User: How can an antibody grip a largely helical surface where charged side chains sit right beside greasy ones? The target is a putative microplusin from Ixodes ticks.

Target: MKALLFTMTALLLCYSSVSLDYCELEYPDLHKWAVCVGLHSSVNLRTRILEVGKTLSCRNFLCTFGKFCLEGSPDMVLPVHFTAERIAELVTLWKECNLGN

Starting antibody Fv: VH: EVQLVESGGGLVQPGGSLRLSCAASGFTFSYSTMNWVRQAPGKGLEWVSYIGSSGSMIYYADSVKGRFTISRDNAKNSLYLQMNSLRAEDTAVYYCARDYMKKRDSDEYILENYWGQGTLVTVSS VL: DIVMTQSPLSLPVTPGEPASISCRSSQSLDVFGLDPPLDWYLQKPGQSPQLLIYLASNRASGVPDRFSGSGSGTDFTLKISRVEAEDVGVYYCMQKLLTYTFGQGTRLEIK

In silico complex, binder last:
């Protein structure tokens, strides 16, 4: 309950303040984040990213997230392409991919 | 001119601690990902740890998790490795290594890679 | 951790002849259309390692074109079309998905 409530609160704060700042990553870190998302995303999220990538003529997640940065900031662009549930998973992956294990 | 200079190696008893430093110059340190790689005498290369350009993406080899901590100070162009609970198998030359992958004019990627000279850590009673 | 297995571990070569080194990963290195994050390094005697090949097939700056890399999935190969005396040393493959892993090394020697 507390962990879920904290996660939901962090999501709302992220949406109001720029939640997924993958566009501020230098290219090597963006590449590593794209790899991490590819390896750890659910089938639901991964399938949607691939669908969007096709419409952007992208062969991989790095291309897709890179083109999102050309469209605008993540807080403006992600809701165009993803449901709130999928964005919540991306926020979770952002934290998981940055923690290093 | 790109330079990476490791320091802080030496002789330490098992269970002891050391802090390694890597001083960087000749490139934009804050754009680079950094690694520690070690090589025990007469043995092959073993990757130890990775840190992303901002310090937020960090990974460790299983053999050092919980004992070693990688960090960086981009204002000082410096990379660090705090090594605690040292064991005999940690004896090695420790290299810092720089990676920078950038997109070229099209869809090509260029990796720039440099290694320091290494610093020797000996863990012995 | 992903295990990287090199073959052969020792490679004596006559100067001017070709050489080939194999590297196999315990898991696929393919990530949804990204070039495989597989590097090749050379460590010459008494020196720090140096990059030869990155992302499976790209030569690093200053690396002669007699070096080439290929492969995908789990199987990767470094080829030297014509070995020279300066090529002596230990060759390592390395996977770079999230955590990194080196192969055991292949010692190339001139006969």
């Amino acid at each position: 309950m507390k962990a879920l409530l904290f996660t939901m609160t962090a999501l709302l704060l992220c949406y109001s303040s720029v939640s997924l700042d993958y566009c501020e990553l230098e290219y090597p870190d963006l590449h590593k984040w794209a790899v991490c998302v590819g390896l750890h995303s659910s089938v639901n999220l991964r399938t949607r990213i691939l669908e969007v990538g096709k419409t952007l003529s992208c062969r991989n997640f790095l291309c897709t997230f890179g083109k999102f940065c050309l469209e605008g900031s993540p807080d403006m662009v992600l809701p165009v392409h993803f449901t709130a549930e999928r964005i919540a998973e991306l926020v979770t992956l952002w934290k998981e991919c940055n923690l290093g294990n | 001119e790109v330079q990476l200079v490791e320091s802080g190696g030496g002789l330490v008893q098992p269970g002891g601690s050391l802090r390694l430093s890597c001083a960087a110059s000749g490139f934009t340190f804050s754009y680079s990902t950094m690694n520690w790689v070690r090589q025990a005498p007469g043995k092959g290369l073993e990757w130890v740890s990775y840190i992303g350009s901002s310090g937020s993406m960090i990974y460790y080899a299983d053999s050092v998790k919980g004992r070693f901590t990688i960090s960086r100070d981009n204002a000082k162009n410096s990379l660090y490795l705090q090594m605690n609970s040292l064991r005999a198998e940690d004896t090695a030359v420790y290299y810092c290594a720089r990676d920078y992958m950038k997109k070229r004019d099209s869809d090509e990627y260029i990796l720039e890679n440099y290694w320091g000279q290494g610093t020797l850590v000996t863990v012995s009673s | 951790d992903i295990v990287m297995t090199q073959s052969p571990l020792s490679l004596p070569v006559t100067p001017g002849e070709p050489a080939s080194i194999s590297c196999r990963s315990s898991q696929s290195l393919d990530v949804f259309g990204l070039d495989p994050p597989l590097d090749w390094y050379l460590q010459k005697p008494g020196q720090s390692p140096q990059l030869l090949i990155y992302l499976a097939s790209n030569r690093a700056s200053g690396v002669p074109d007699r070096f080439s890399g290929s492969g995908s999935g789990t199987d990767f190969t470094l080829k030297i079309s014509r070995v020279e005396a300066e090529d002596v040393g230990v060759y390592y493959c390395m996977q770079k998905l999230l955590t990194y892993t080196f192969g055991q090394g292949t010692r190339l020697e001139i006969k």

Advisor: It has to cover the nonpolar patches while leaving charged groups with partners or access to water. Every structure here is computed, and each effect reflects a model's assessment of the interface, not a measurement. H: and L: mark the antibody's heavy and light chains, and target residues have no prefix. Numbering runs sequentially along each chain.

User: The first step is H:M101E, in CDR-H3, where methionine only grazes Y27 and P28. Does the variant bind less or more avidly than the starting design?

Advisor: More avidly, by prediction, so it becomes the current lead. Glutamate rests against both residues, and H:R104 replaces H:Y109 against Y27. The closer fit may outweigh the hydrogen bonds lost by H:Y50 and H:Y59.

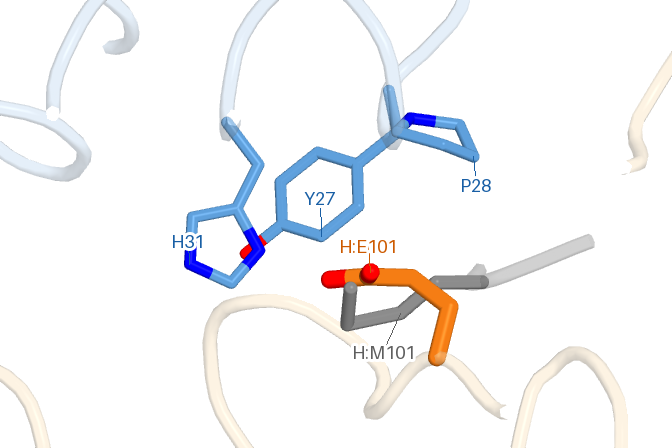
H:M101E with Y27, P28 and H31, showing the old side chain in gray, the new one in orange and target residues in blue. Each close-up shows one of several predicted models, with close polar atoms joined by dashes; a bond that most other predictions lack is treated as absent in the text.

User: In CDR-H2, H:S56 just brushes N98. True or false: H:S56Y would favor binding.

Advisor: False; it is predicted to disfavor binding. Tyrosine lies against N98, but H:S53 loses its backbone hydrogen bond to D29 and H:Y31 leaves E26. The ring may unsettle its neighbors.

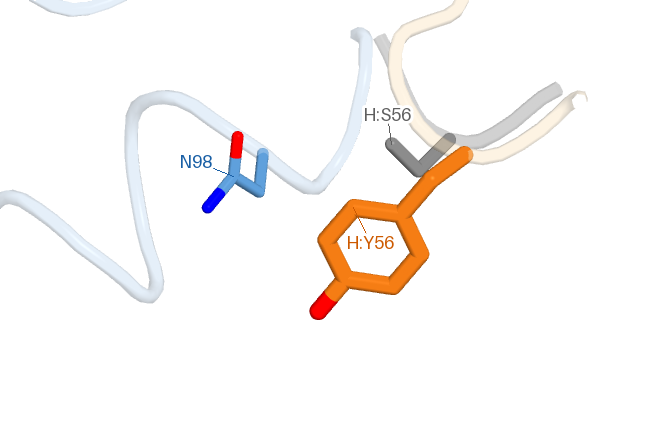
H:S56Y beside N98.

User: H:E101 rests on Y27 and P28. Would H:E101G lose grip?

Advisor: Yes, its modelled grip loosens. Glycine hardly reaches Y27, and H:R104 also loses that contact, suggesting that this patch needs a side chain to cover it.

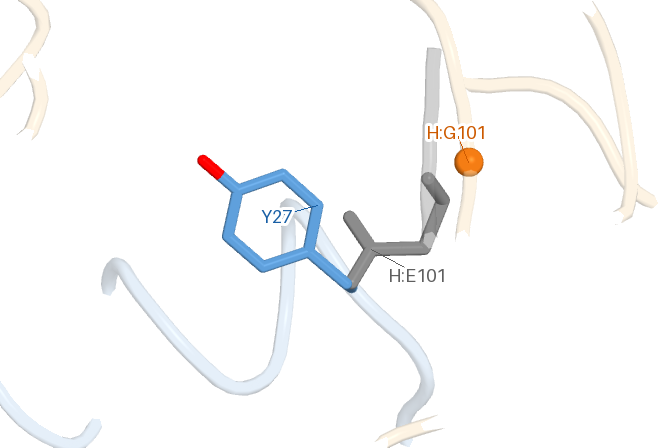
H:E101G near Y27, with the old binder overlaid on the new pose.

User: In CDR-H1, H:T33 skims P28 and D29. Does H:T33I bind less or more avidly?

Advisor: More avidly in the prediction, and the mutation joins the current lead. Isoleucine presses on P28 and K32, while L:Y100 and the backbone of L:K96 gain hydrogen bonds to K32. Its larger hydrocarbon surface probably suits the proline ring and lysine's nonpolar stem.

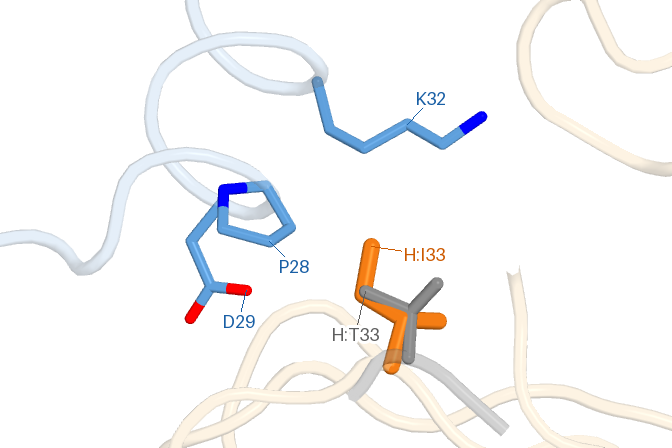
H:T33I with P28, D29 and K32.

User: H:S53, in CDR-H2, touches E26 and makes both side-chain and backbone hydrogen bonds to D29. True or false: H:S53G would favor binding.

Advisor: False; predicted binding falls sharply. The backbone bond survives and H:S54 adds another, but these apparently cannot replace the hydroxyl's bond and the E26 contact.

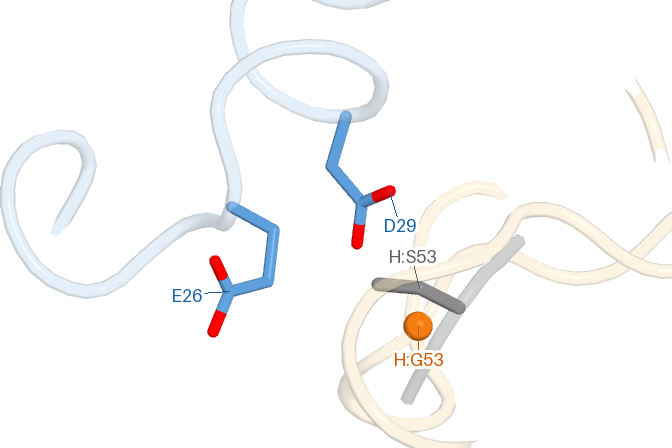
H:S53G with E26 and D29.

User: H:E101 now touches P28 and hydrogen-bonds to H31. Would H:E101M lose grip?

Advisor: Yes, its computed grip loosens greatly. Methionine keeps the P28 contact but loses the bond to H31, which is the likely cost.

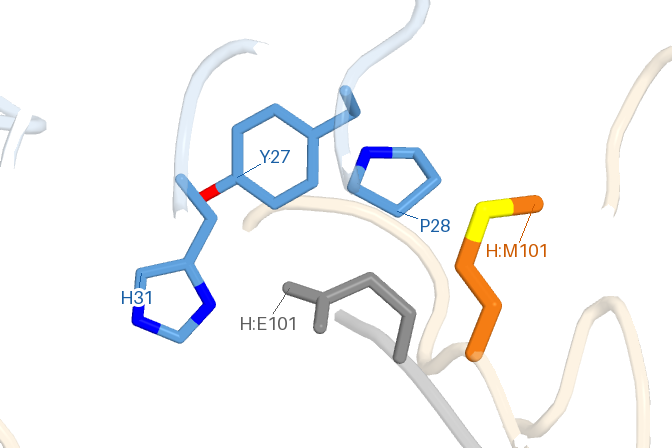
H:E101M with Y27, P28 and H31.

User: H:Y59, in CDR-H2, lies against G100 and N101. Does H:Y59M bind less or more avidly?

Advisor: Less avidly, the model predicts. Methionine finds no stable contact, and L:K96 loses its backbone bond to K32. A flat ring may hold the target's tail better than a flexible chain.

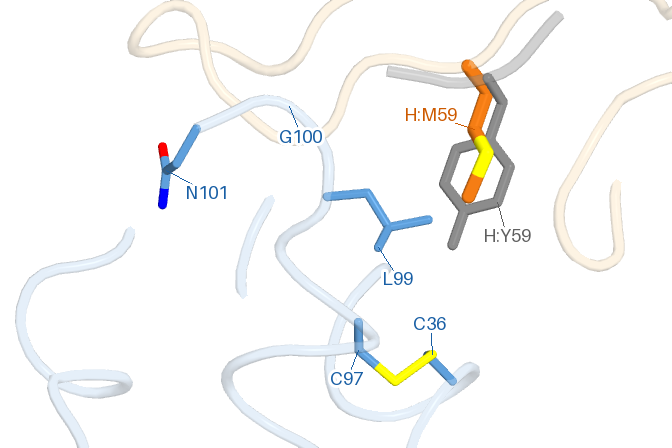
H:Y59M with C36, C97, L99, G100 and N101.

User: H:S53 still touches E26 and bonds to D29. True or false: H:S53I would favor binding.

Advisor: False; it is expected to disfavor binding strongly. Isoleucine contacts E26 and P28 and keeps the backbone bond to D29, while H:Y31 and H:M57 lose contacts. Like glycine, it lacks the hydroxyl that D29 seems to need.

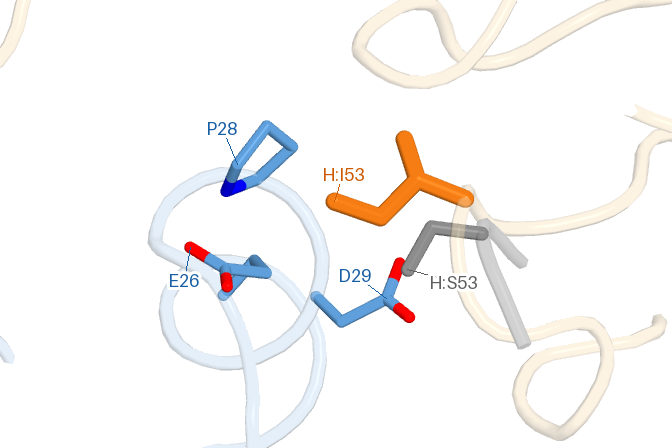
H:S53I with E26, P28 and D29.

User: H:E101K reverses the charge of the residue meeting P28 and H31. Would it lose grip?

Advisor: Yes, its predicted grip is far looser. Lysine still touches P28 but makes no bond to H31, perhaps because the histidine needs a hydrogen-bond acceptor here.

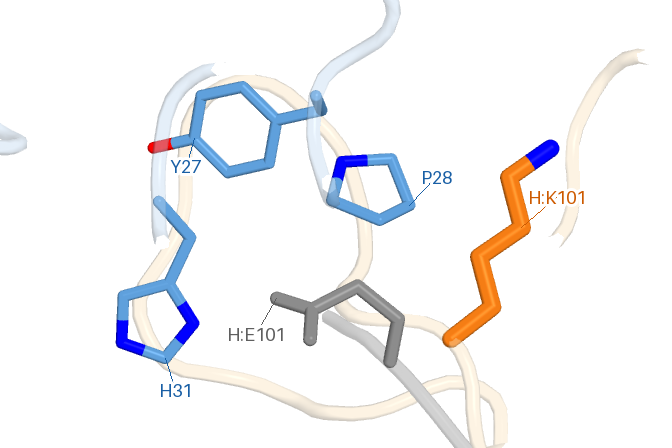
H:E101K with Y27, P28 and H31.

User: In CDR-L3, L:L97 leans on L39. Does L:L97Q bind less or more avidly?

Advisor: More avidly, as modelled, so it is carried into the current lead. Glutamine leans on L39 too, and the contacts do not explain the gain.

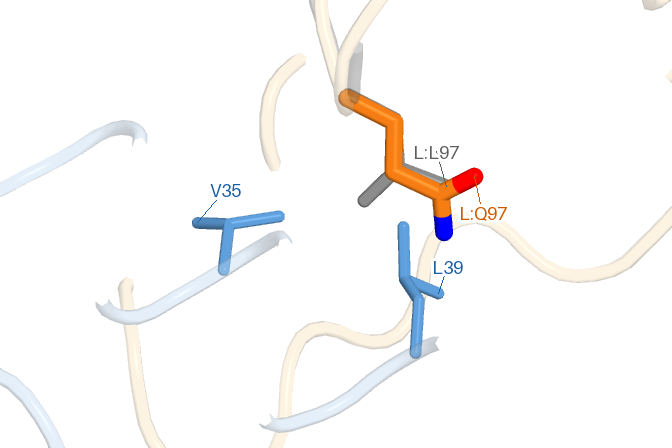
L:L97Q with V35 and L39.

User: In this lead, H:E101 touches Y27 and P28 and bonds to H31. True or false: H:E101M would favor binding here.

Advisor: False; computed binding again drops steeply. Methionine retains only P28, supporting the idea that glutamate's polar tip matters.

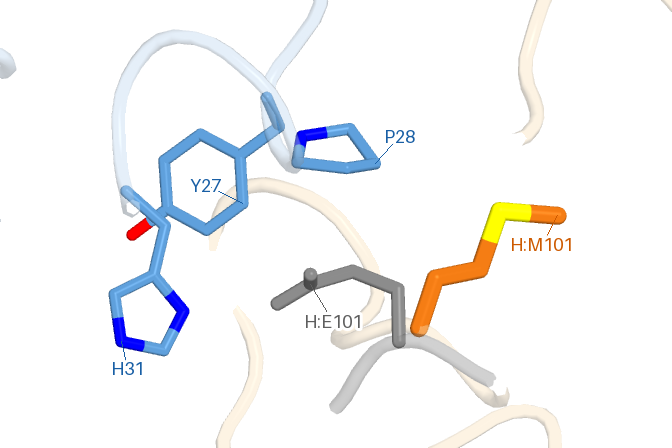
H:E101M beside Y27, P28 and H31.

User: L:Y100, in CDR-L3, lies against K32 and hydrogen-bonds to it. Would L:Y100E lose grip?

Advisor: Yes, its modelled grip loosens greatly, despite a new salt bridge to K32. H:I33 loses K32, and H:Y31 and H:S53 lose E26. The ring probably supports the surrounding packing in a way a charge pair cannot.

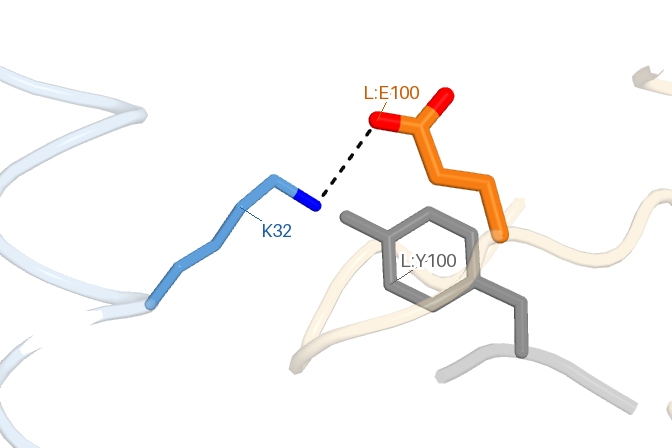
L:Y100E beside K32.

User: H:E101Y puts a ring where glutamate meets Y27, P28 and H31. Is binding less or more avid?

Advisor: Less avid, by prediction. Tyrosine keeps only P28, so its bulk apparently cannot substitute for the H31 bond and Y27 contact.

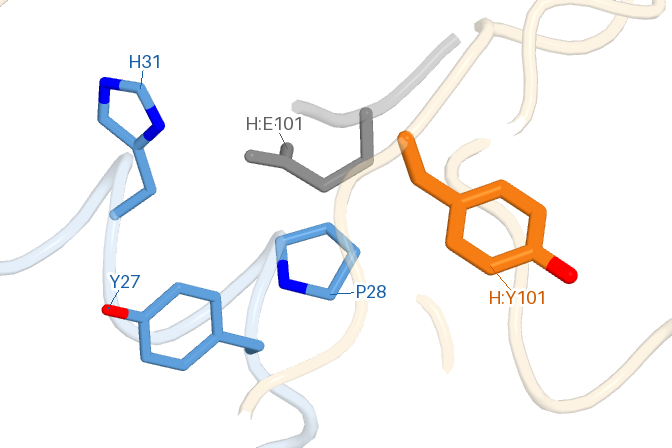
H:E101Y with Y27, P28 and H31.

User: In CDR-L1, L:L34 sits against N60 and L62. True or false: L:L34W would favor binding.

Advisor: False; predicted binding weakens. Tryptophan keeps those contacts and adds H31, A34, V35 and F61, but H:E101 loses Y27 and its H31 bond. The large ring may crowd out a more valuable interaction.

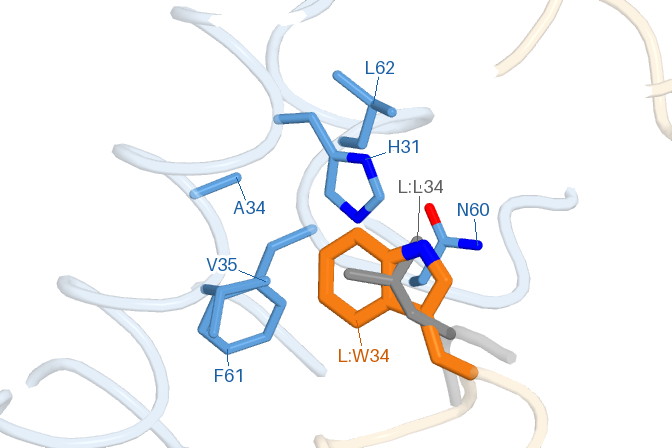
L:L34W with H31, A34, V35, N60, F61 and L62.

User: L:L98, in CDR-L3, nestles against C36 and L39. Would L:L98D lose grip?

Advisor: Yes, its grip is expected to loosen severely. The model cannot place this variant reliably, so its contacts are unknown. Putting a charge against that nonpolar patch is a plausible cause.

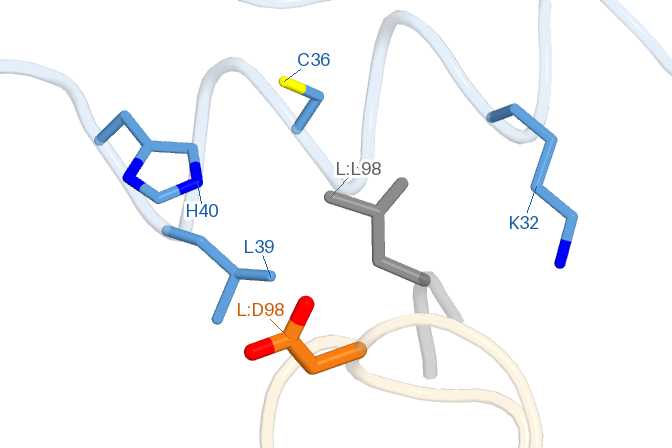
L:L98D overlaid on the earlier design's pose, with K32, C36, L39 and H40.

User: L:Q97 touches L39. Does L:Q97D bind less or more avidly?

Advisor: Far less avidly, in the prediction. Aspartate still touches L39, but L:F32 no longer does. Since leucine and glutamine are both accommodated, the charge or shorter reach may be responsible.

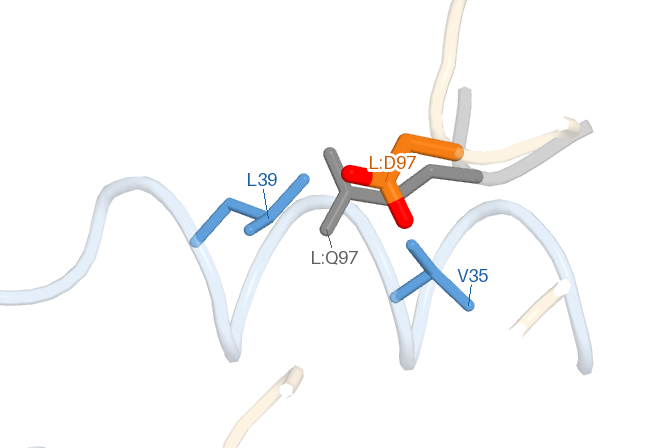
L:Q97D with V35 and L39.

User: Which design is best overall?

Advisor: The one combining H:M101E, H:T33I and L:L97Q. It is predicted to bind far better than the start, with a confidently modelled interface.

Its sequence: VH: EVQLVESGGGLVQPGGSLRLSCAASGFTFSYSIMNWVRQAPGKGLEWVSYIGSSGSMIYYADSVKGRFTISRDNAKNSLYLQMNSLRAEDTAVYYCARDYEKKRDSDEYILENYWGQGTLVTVSS VL: DIVMTQSPLSLPVTPGEPASISCRSSQSLDVFGLDPPLDWYLQKPGQSPQLLIYLASNRASGVPDRFSGSGSGTDFTLKISRVEAEDVGVYYCMQKQLTYTFGQGTRLEIK

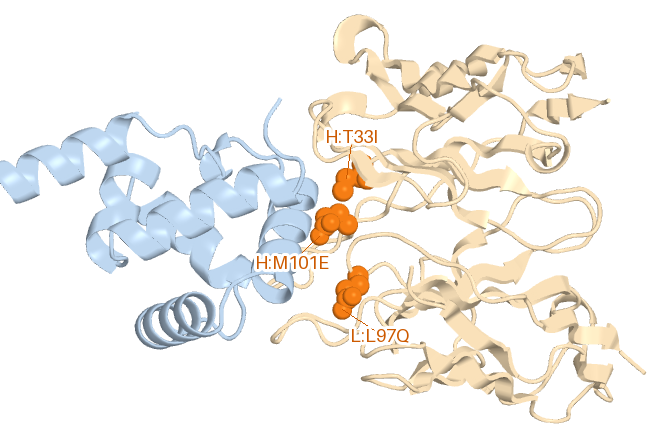
The whole complex, with the target in pale blue, the binder in pale orange and the side chains from H:M101E, H:T33I and L:L97Q as orange spheres.

User: What does this target want from a binder?

Advisor: Along E26 to K32, the predictions favor well-placed polar partners with packing around them: glutamate at H:101 for Y27, P28 and H31, serine at H:53 for D29, isoleucine at H:33 over P28 and K32, and tyrosine at L:100 for K32. Around C36 and L39, they favor nonpolar leucine at L:98 beside neutral glutamine at L:97. They also prefer tyrosine at H:59 against the target's tail and leucine at L:34 against N60 and L62.

They disfavor acidic residues at L:97, L:98 and L:100, and losing either the H:53 hydroxyl or the H:101 carboxylate. Large rings at H:56 and L:34 also fare worse, apparently because the contacts they add come at the expense of existing hydrogen bonds.